Q: What surface does this 66-residue minibinder cover on its target, bacterial large ribosomal subunit protein uL13?

Target: MSAEVNTVSSRRQTTLTTDPSKVSRRWIHVDAAGVPLGRLAAEVAQVLMGKHRPDYTPHVDTGEYVIITNASKIEMTGNKAAHNTRQHYTRYPGGLREETYGELRDRDPELLINDAVRRMMPKNRLSRVMLQKLNVFPGADHTFAAKKPVKMTIL

Starting binder: DEFEYILSMMQFYMNYKEEFPEDEFEPEDIGFMVDIFEEMIEELPDEEEREILRERLREFEEVLSQ

The predicted pose of the binder on its target:
């Protein structure tokens, strides 16, 4: 069980539902500033998969919506994690380029975090649905204030 | 504690893969996950805990690669 400080804790309930249309989903806000990329990706993937919920059902999307802010300030720790690369297609002759996660953070921190989280999830249709609930912002502001998101701290 | 957190995360994926063996993880992504967990393990201060988790990490990689 992860040790963390929460302003609101998710109280465990005996699960009564496997119907995804009846899953009560929260909006979770994570500030990425100073958080190591790998730890953030692992934790967010589990929130999107709903592992922490008492109604977790492996074949059902019980995950939360996630907002990540300050993606541009994500911490790149660890030798292997910092040197990971992502291939992307360019329009230049030769076409394919490799780019370190450090370079990607500078260019497109939103894509960096989405890619890292995707890699922590199984390759299936359900994971694609869960990833649609991930919303990443490079700066401190996001557009989901009306959803009244609950702050989650990753230590 | 951090030992139990890392263990729980690896065990979740292994349980998932055993229950849904048809759901694949790309070999490149398994390597990514191994690198992340290895880094977390190596930051632990207790050598016995690190060795226990290193053994579990080898199992993690094997199970997810099936």
């Amino acid at each position: 069980m992860s040790a963390e400080v929460n302003t609101v804790s998710s109280r465990r309930q005996t699960t009564l539902t496997t119907d995804p249309s009846k899953v009560s989903r929260r909006w979770i806000h994570v500030d990425a500033a100073g958080v190591p990329l790998g730890r953030l990706a692992a934790e967010v993937a589990q929130v999107l998969m709903g592992k922490h919920r008492p109604d977790y059902t492996p074949h059902v999307d019980t995950g939360e919506y996630v907002i990540i802010t300050n993606a541009s300030k994500i911490e790149m720790t660890g030798n292997k994690a910092a040197h990971n690369t992502r291939q992307h297609y360019t329009r230049y002759p030769g076409g394919l380029r490799e780019e370190t996660y450090g370079e990607l953070r500078d260019r497109d921190p939103e894509l960096l975090i989405n890619d890292a989280v995707r890699r922590m999830m199984p390759k299936n249709r359900l994971s694609r649905v869960m990833l649609q609930k991930l919303n990443v912002f490079p700066g401190a502001d996001h557009t989901f204030a009306a959803k009244k998101p609950v702050k989650m701290t990753i230590l | 504690d951090e030992f139990e957190y890392i263990l729980s995360m690896m065990q979740f994926y292994m349980n998932y893969k055993e229950e849904f063996p048809e759901d694949e993880f790309e070999p490149e992504d398994i390597g990514f996950m191994v690198d992340i967990f290895e880094e977390m393990i190596e930051e632990l201060p207790d050598e016995e805990e690190r060795e226990i988790l290193r053994e579990r990490l080898r199992e993690f990689e094997e199970v997810l690669s099936q």

A: Binder helix 1 lies against target Gln46, Met49 and Lys51, the following loop meets the target's Met121 to Asn124 stretch, and helix 2 covers target Gly38, Arg119 and Met120. All structures and outcomes here are predictions, with no binding measurements behind them.

Q: Is Tyr13His+Glu39Ser predicted to bind worse than the starting sequence?

A: Yes, far worse. In helix 1, Tyr13 touches target Met120 and hydrogen-bonds to its backbone; His13 bonds to target Met121 instead. In helix 2, Ser39 loses the packing against target Gly78. The binder shifts, and neither replacement can be blamed alone.

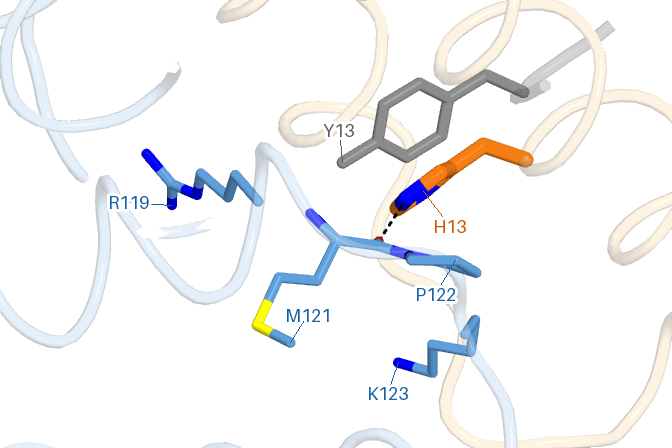
Tyr13His, old binder overlaid on the new pose, with the old side chain gray, the new orange, and target Arg119, Met121, Pro122 and Lys123 blue. Here and below, any dashes link polar atoms that lie close in one sampled model; some don't hold up in repeat predictions, and the text doesn't count them.

Q: Might Ile36Ala be expected to bind more poorly?

A: No; it is expected to bind better, and it becomes the parent sequence for further replacements. Both side chains rest on target Gly38. The smaller alanine may let helix 2 settle more comfortably, as binder Glu39 gains a salt bridge to target Lys80.

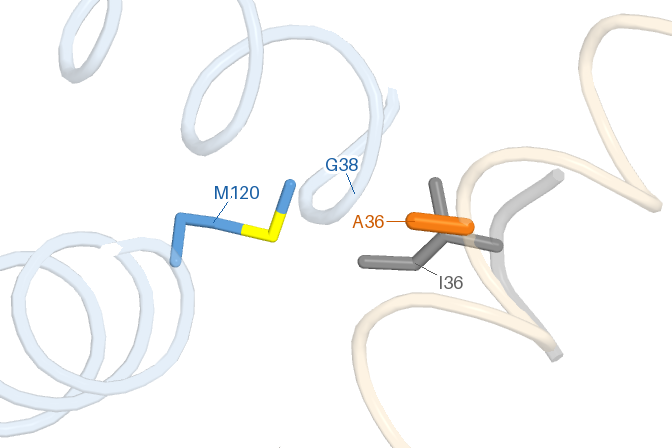
Ile36Ala beside target Gly38 and Met120.

Q: Would one anticipate Glu18Val binding less well than the parent sequence?

A: No, comparable binding is anticipated, so the parent stays. Neither side chain at this helix 1 position makes lasting contact with the target.

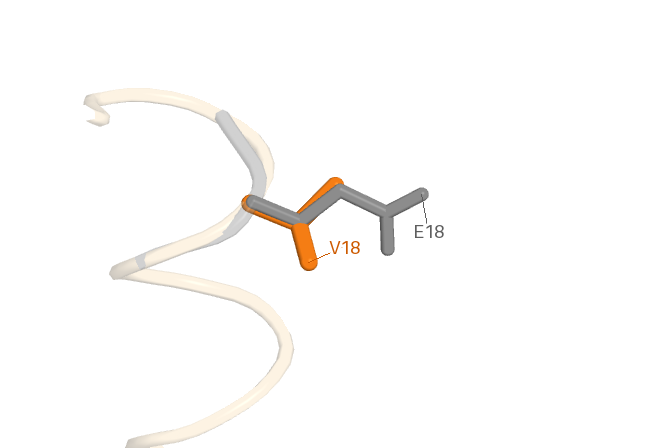
Glu18Val, with no target residue close enough to draw.

Q: Is the Tyr5His candidate modelled as worse at binding?

A: No, it is predicted to be better, and His5 is kept. Both rings touch and hydrogen-bond to target Glu43, so that contact does not explain the gain. Helix 1 may sit better, since binder Met9 and Tyr13 make new contacts with target Gln46.

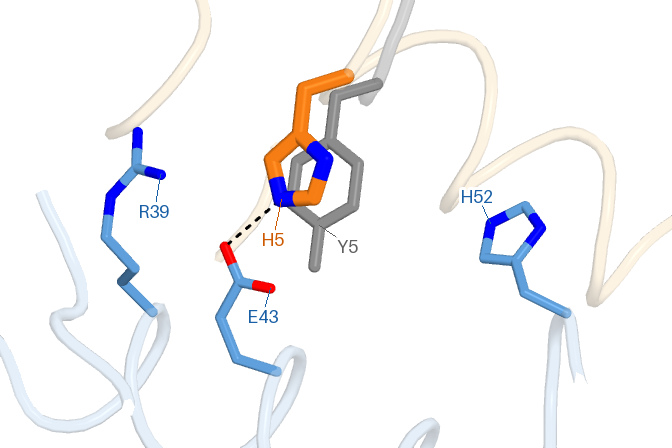
Tyr5His near target Arg39, Glu43 and His52.

Q: Might Tyr13His+Tyr16Val be expected to bind more poorly?

A: Yes, much poorer binding is expected. Tyr16 in helix 1 spans target Met49 and Pro122 and hydrogen-bonds to target Asn124; the short valine keeps none of this. His13 moves to target Lys123 as the binder repositions. Either replacement could be responsible.

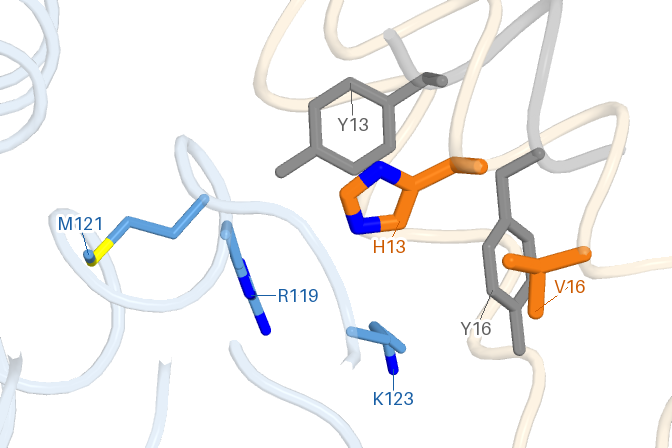
Tyr13His+Tyr16Val, old binder overlaid on the new pose, with target Arg119, Met121 and Lys123.

Q: Would Tyr13Phe be predicted to bind less well?

A: No, comparable binding is anticipated, and the parent sequence is unchanged. Phenylalanine still leans on target Gln46 but gives up the packing and hydrogen bond with target Met120, which suggests the hydroxyl is dispensable.

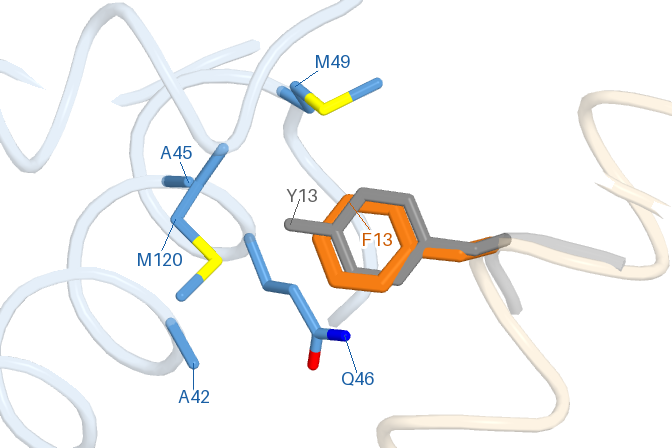
Tyr13Phe among target Gln46, Met49 and Met120.

Q: Is Phe20Met worse than the parent sequence?

A: Yes, its predicted binding is far worse. In the binder's loop, Phe20 lies against target Pro58, a common pairing of aromatic ring and proline. Methionine finds no stable partner in this candidate, the binder shifts, and its His5 parts from target Glu43.

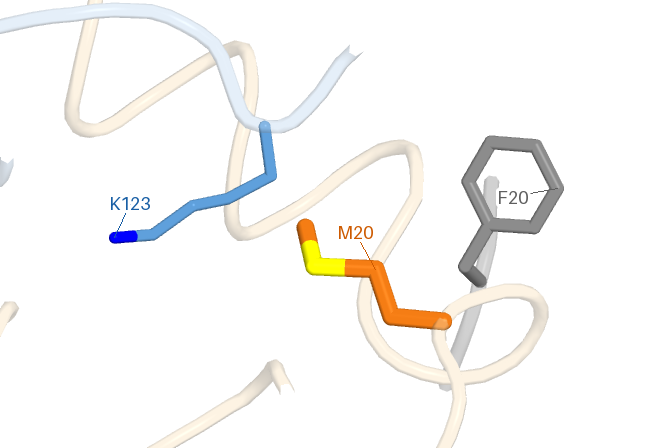
Phe20Met, old binder overlaid on the new pose, with target Lys123.

Q: Might Asp23Val be expected to bind more poorly?

A: No; similar binding is expected, so Asp23 stays. This loop position trades a hydrogen bond to target Asn124 for nonpolar contact with target Pro122, perhaps an even exchange.

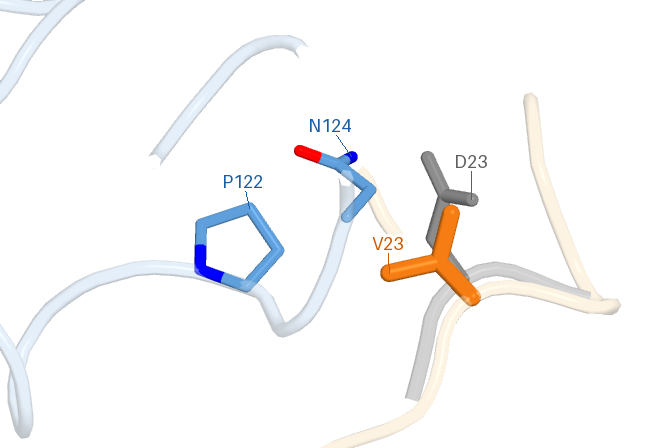
Asp23Val beside target Pro122 and Asn124.

Q: Would one anticipate Asp35Asn binding less well?

A: No, it is predicted to bind comparably, and it is not adopted. Either residue only grazes target Lys80 from helix 2, so the charge seems to contribute little.

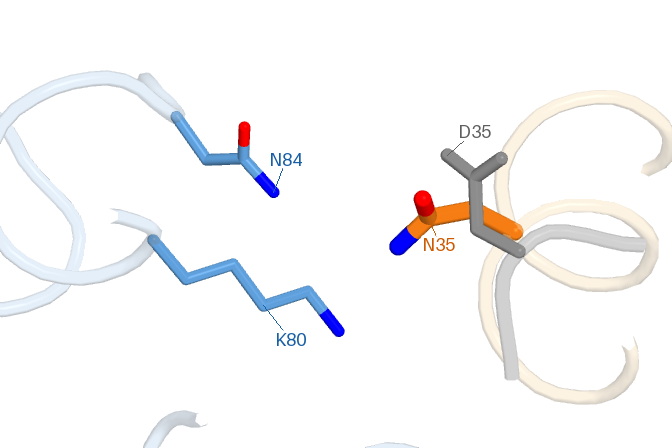
Asp35Asn near target Lys80 and Asn84.

Q: Is the Phe32Leu+Met40Leu candidate modelled as worse at binding?

A: Yes, it is predicted to be worse. In helix 2, Phe32 touches target Ala41, Ala116, Arg119 and Met120, while leucine reaches only the arginine. Binder Asp29 also loses its salt bridge to target Arg118, though Leu40 preserves contact with target Arg39. Thinner packing is a possible cause, but the two replacements are not separated.

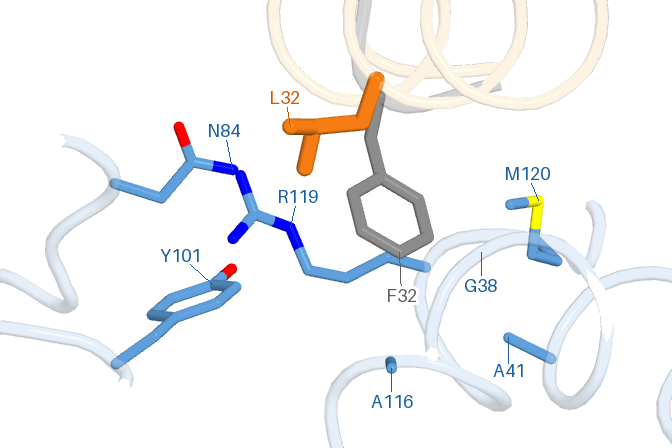
Phe32Leu among target Ala41, Ala116, Arg119 and Met120.

Q: Might Tyr16Asn be expected to bind more poorly?

A: Yes, far poorer binding is expected. Asparagine loses the tyrosine's hold on target Met49, Pro122 and Asn124, and the binder changes position. A small polar side chain apparently cannot stand in for a ring that bridges a target helix and loop.

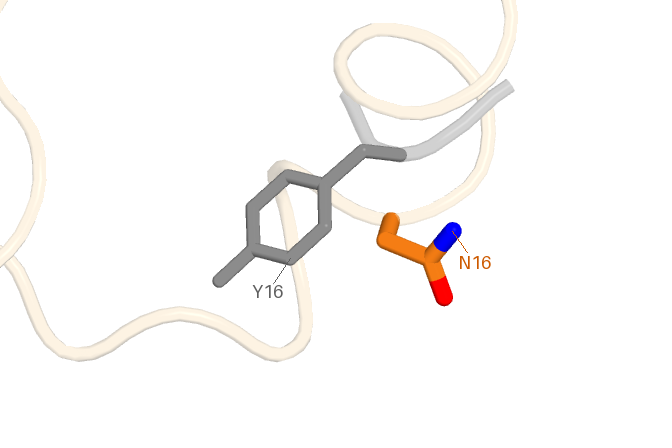
Tyr16Asn, old binder overlaid on the new pose, with no target residue near enough to draw.

Q: Would Asp23Ser be predicted to bind less well?

A: No, comparable binding is anticipated, and the parent stands. Serine drops the hydrogen bond to target Asn124 without finding another partner, so that bond looks optional. Meanwhile, binder Tyr16 and Glu19 reach target Pro58.

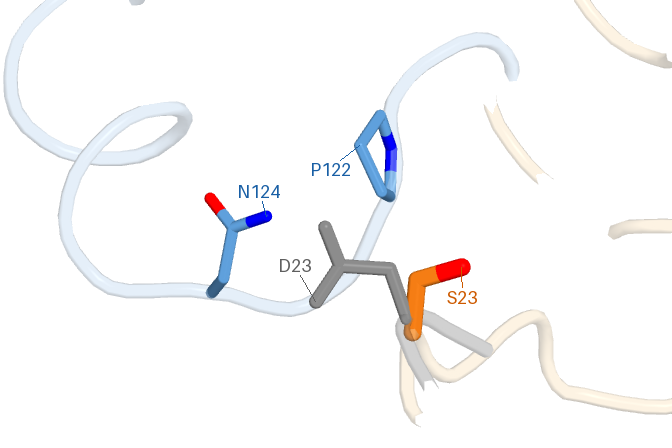
Asp23Ser near target Pro122 and Asn124.

Q: Is Glu2Gln+Ala36Val worse than the parent sequence?

A: No, it is predicted to be equivalent, and neither replacement is kept. Early in helix 1, a salt bridge to target Arg39 becomes a hydrogen bond. Val36 sits on target Gly38 as alanine does, so a little extra bulk seems tolerable in this pairing.

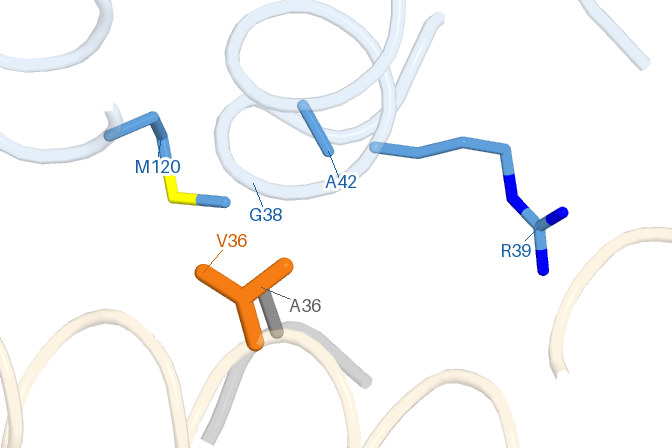
Ala36Val near target Gly38, Arg39, Ala42 and Met120.

Q: Might Tyr13Phe+Phe20Met be expected to bind more poorly?

A: No; it is expected to bind better, and it becomes the parent sequence. Phe13 keeps target Gln46 while releasing target Met120, Met20 lies across target Pro58 and His59, and binder Tyr16 also reaches that proline. Separately, Tyr13Phe is neutral and Phe20Met very damaging, so the gain belongs to the combination. Removing the hydroxyl may let the binder settle where the flexible methionine fits.

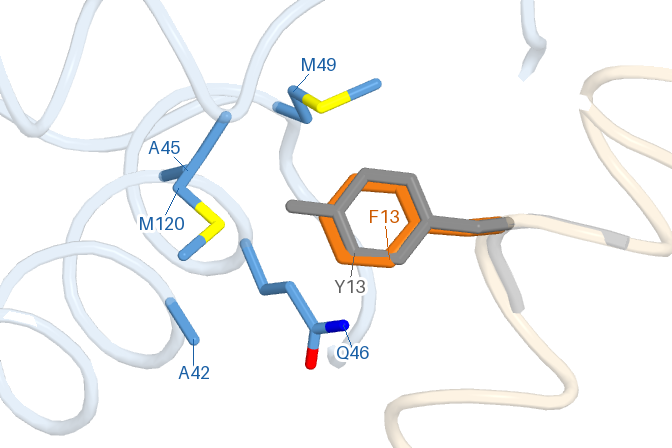
Tyr13Phe beside target Gln46, Met49 and Met120.

Q: Would one anticipate Asp23Asn+Glu39Gln binding less well than this new parent?

A: No, similar binding is anticipated, so the parent stays. Asn23 retains the hydrogen bond to target Asn124, and Gln39 the one to target Thr77. The salt bridge to target Lys80 goes, possibly offset by binder Phe13 reaching target Met49 and Met120.

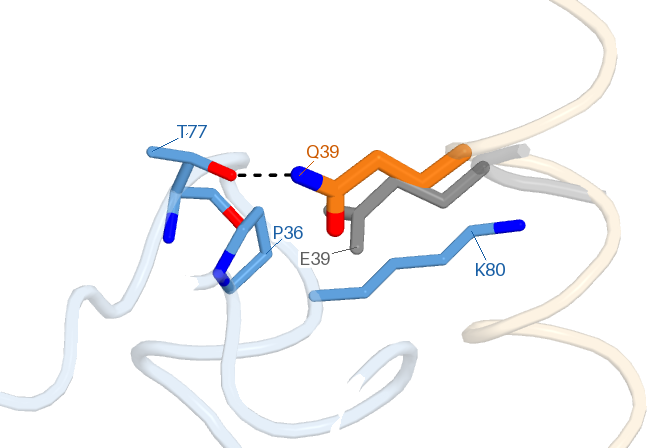
Glu39Gln near target Pro36, Thr77 and Lys80.

Q: Is His5Arg+Met20Asn predicted to be worse at binding?

A: Yes, it is modelled as worse. Arg5 forms a salt bridge with target Glu43 but brings its positive charge close to target Arg39. Polar Asn20 loses the contacts with target Pro58 and His59. Repulsion, lost packing or both may account for the decline.

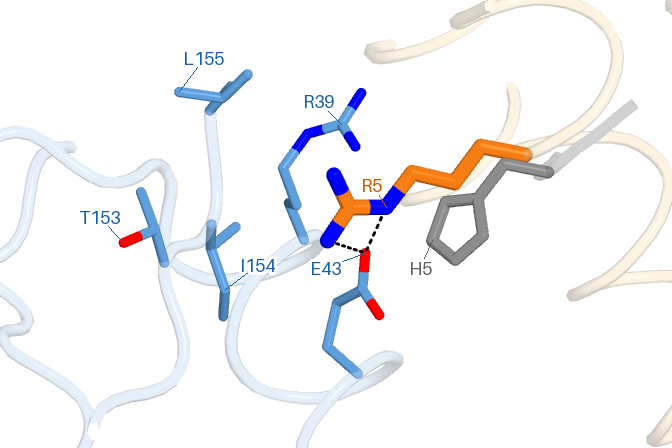
His5Arg beside target Arg39 and Glu43.

Q: Might Glu26Asp be expected to bind more poorly?

A: No; predicted binding is similar, and Glu26 stays. The shorter loop residue keeps both the negative charge and the contact with target Lys123.

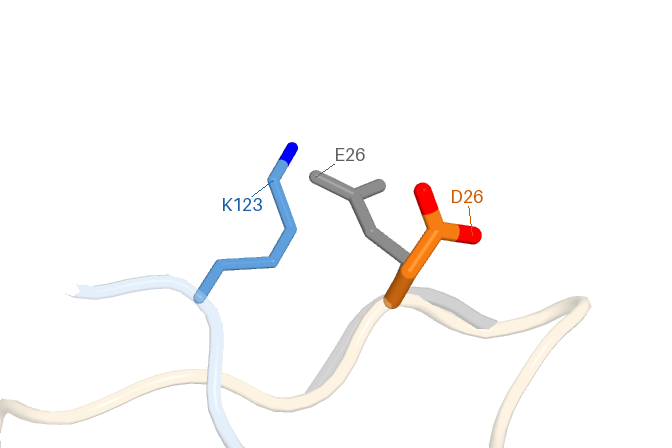
Glu26Asp beside target Lys123.

Q: Would Phe13Leu+Phe32Glu be predicted to bind less well?

A: No, comparable binding is anticipated, and the candidate is not adopted. Leu13 only brushes target Gln46 and Met120. Glu32 exchanges packing on target Ala116, Arg119 and Met120 for a salt bridge to that arginine, which may compensate for the missing ring.

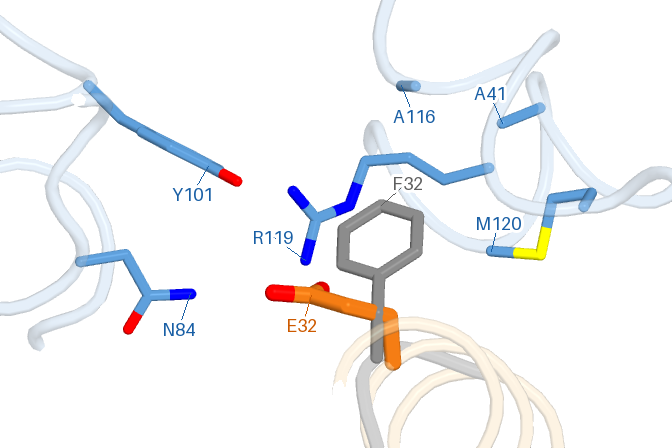
Phe32Glu among target Ala116, Arg119 and Met120.

Q: Which design is best overall?

A: Tyr5His+Tyr13Phe+Phe20Met+Ile36Ala, which is predicted to bind far better than the start and has a confidently modelled interface.

Its sequence: DEFEHILSMMQFFMNYKEEMPEDEFEPEDIGFMVDAFEEMIEELPDEEEREILRERLREFEEVLSQ

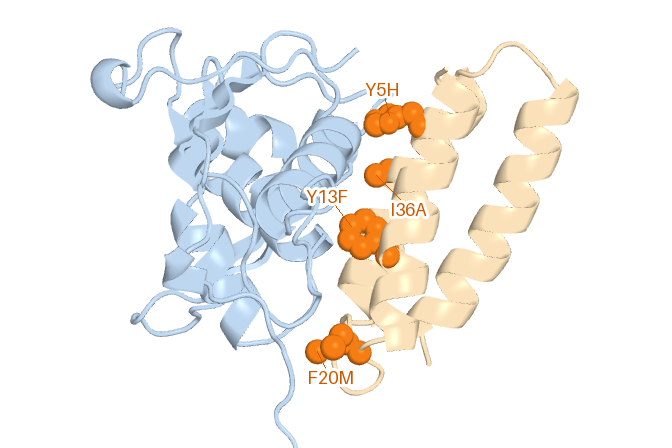
The final complex, with the target pale blue, the binder pale orange and the changed side chains as orange spheres.

Q: What does this target want from a binder?

A: In binder helix 1, the predictions favor tyrosine at 16, spanning target Met49, Pro58 and Pro122, histidine at 5 against target Glu43, and phenylalanine at 13 by target Gln46. In the loop they favor a hydrophobic residue at 20 on target Pro58, with methionine succeeding alongside Phe13 but not Tyr13. In helix 2, alanine at 36 suits target Gly38 better than isoleucine does. Binder Phe12 packs broadly and Asp29 pairs with target Arg118, Arg119 and Lys123, though neither is varied. Binder positions 18, 23, 26 and 35 tolerate the replacements tried.

The clearest thing to avoid is a small side chain at binder position 16. Histidine at 13, arginine at 5, asparagine at 20 and leucines at 32 and 40 are also suspect, although each appears only in a paired replacement with weaker predicted binding.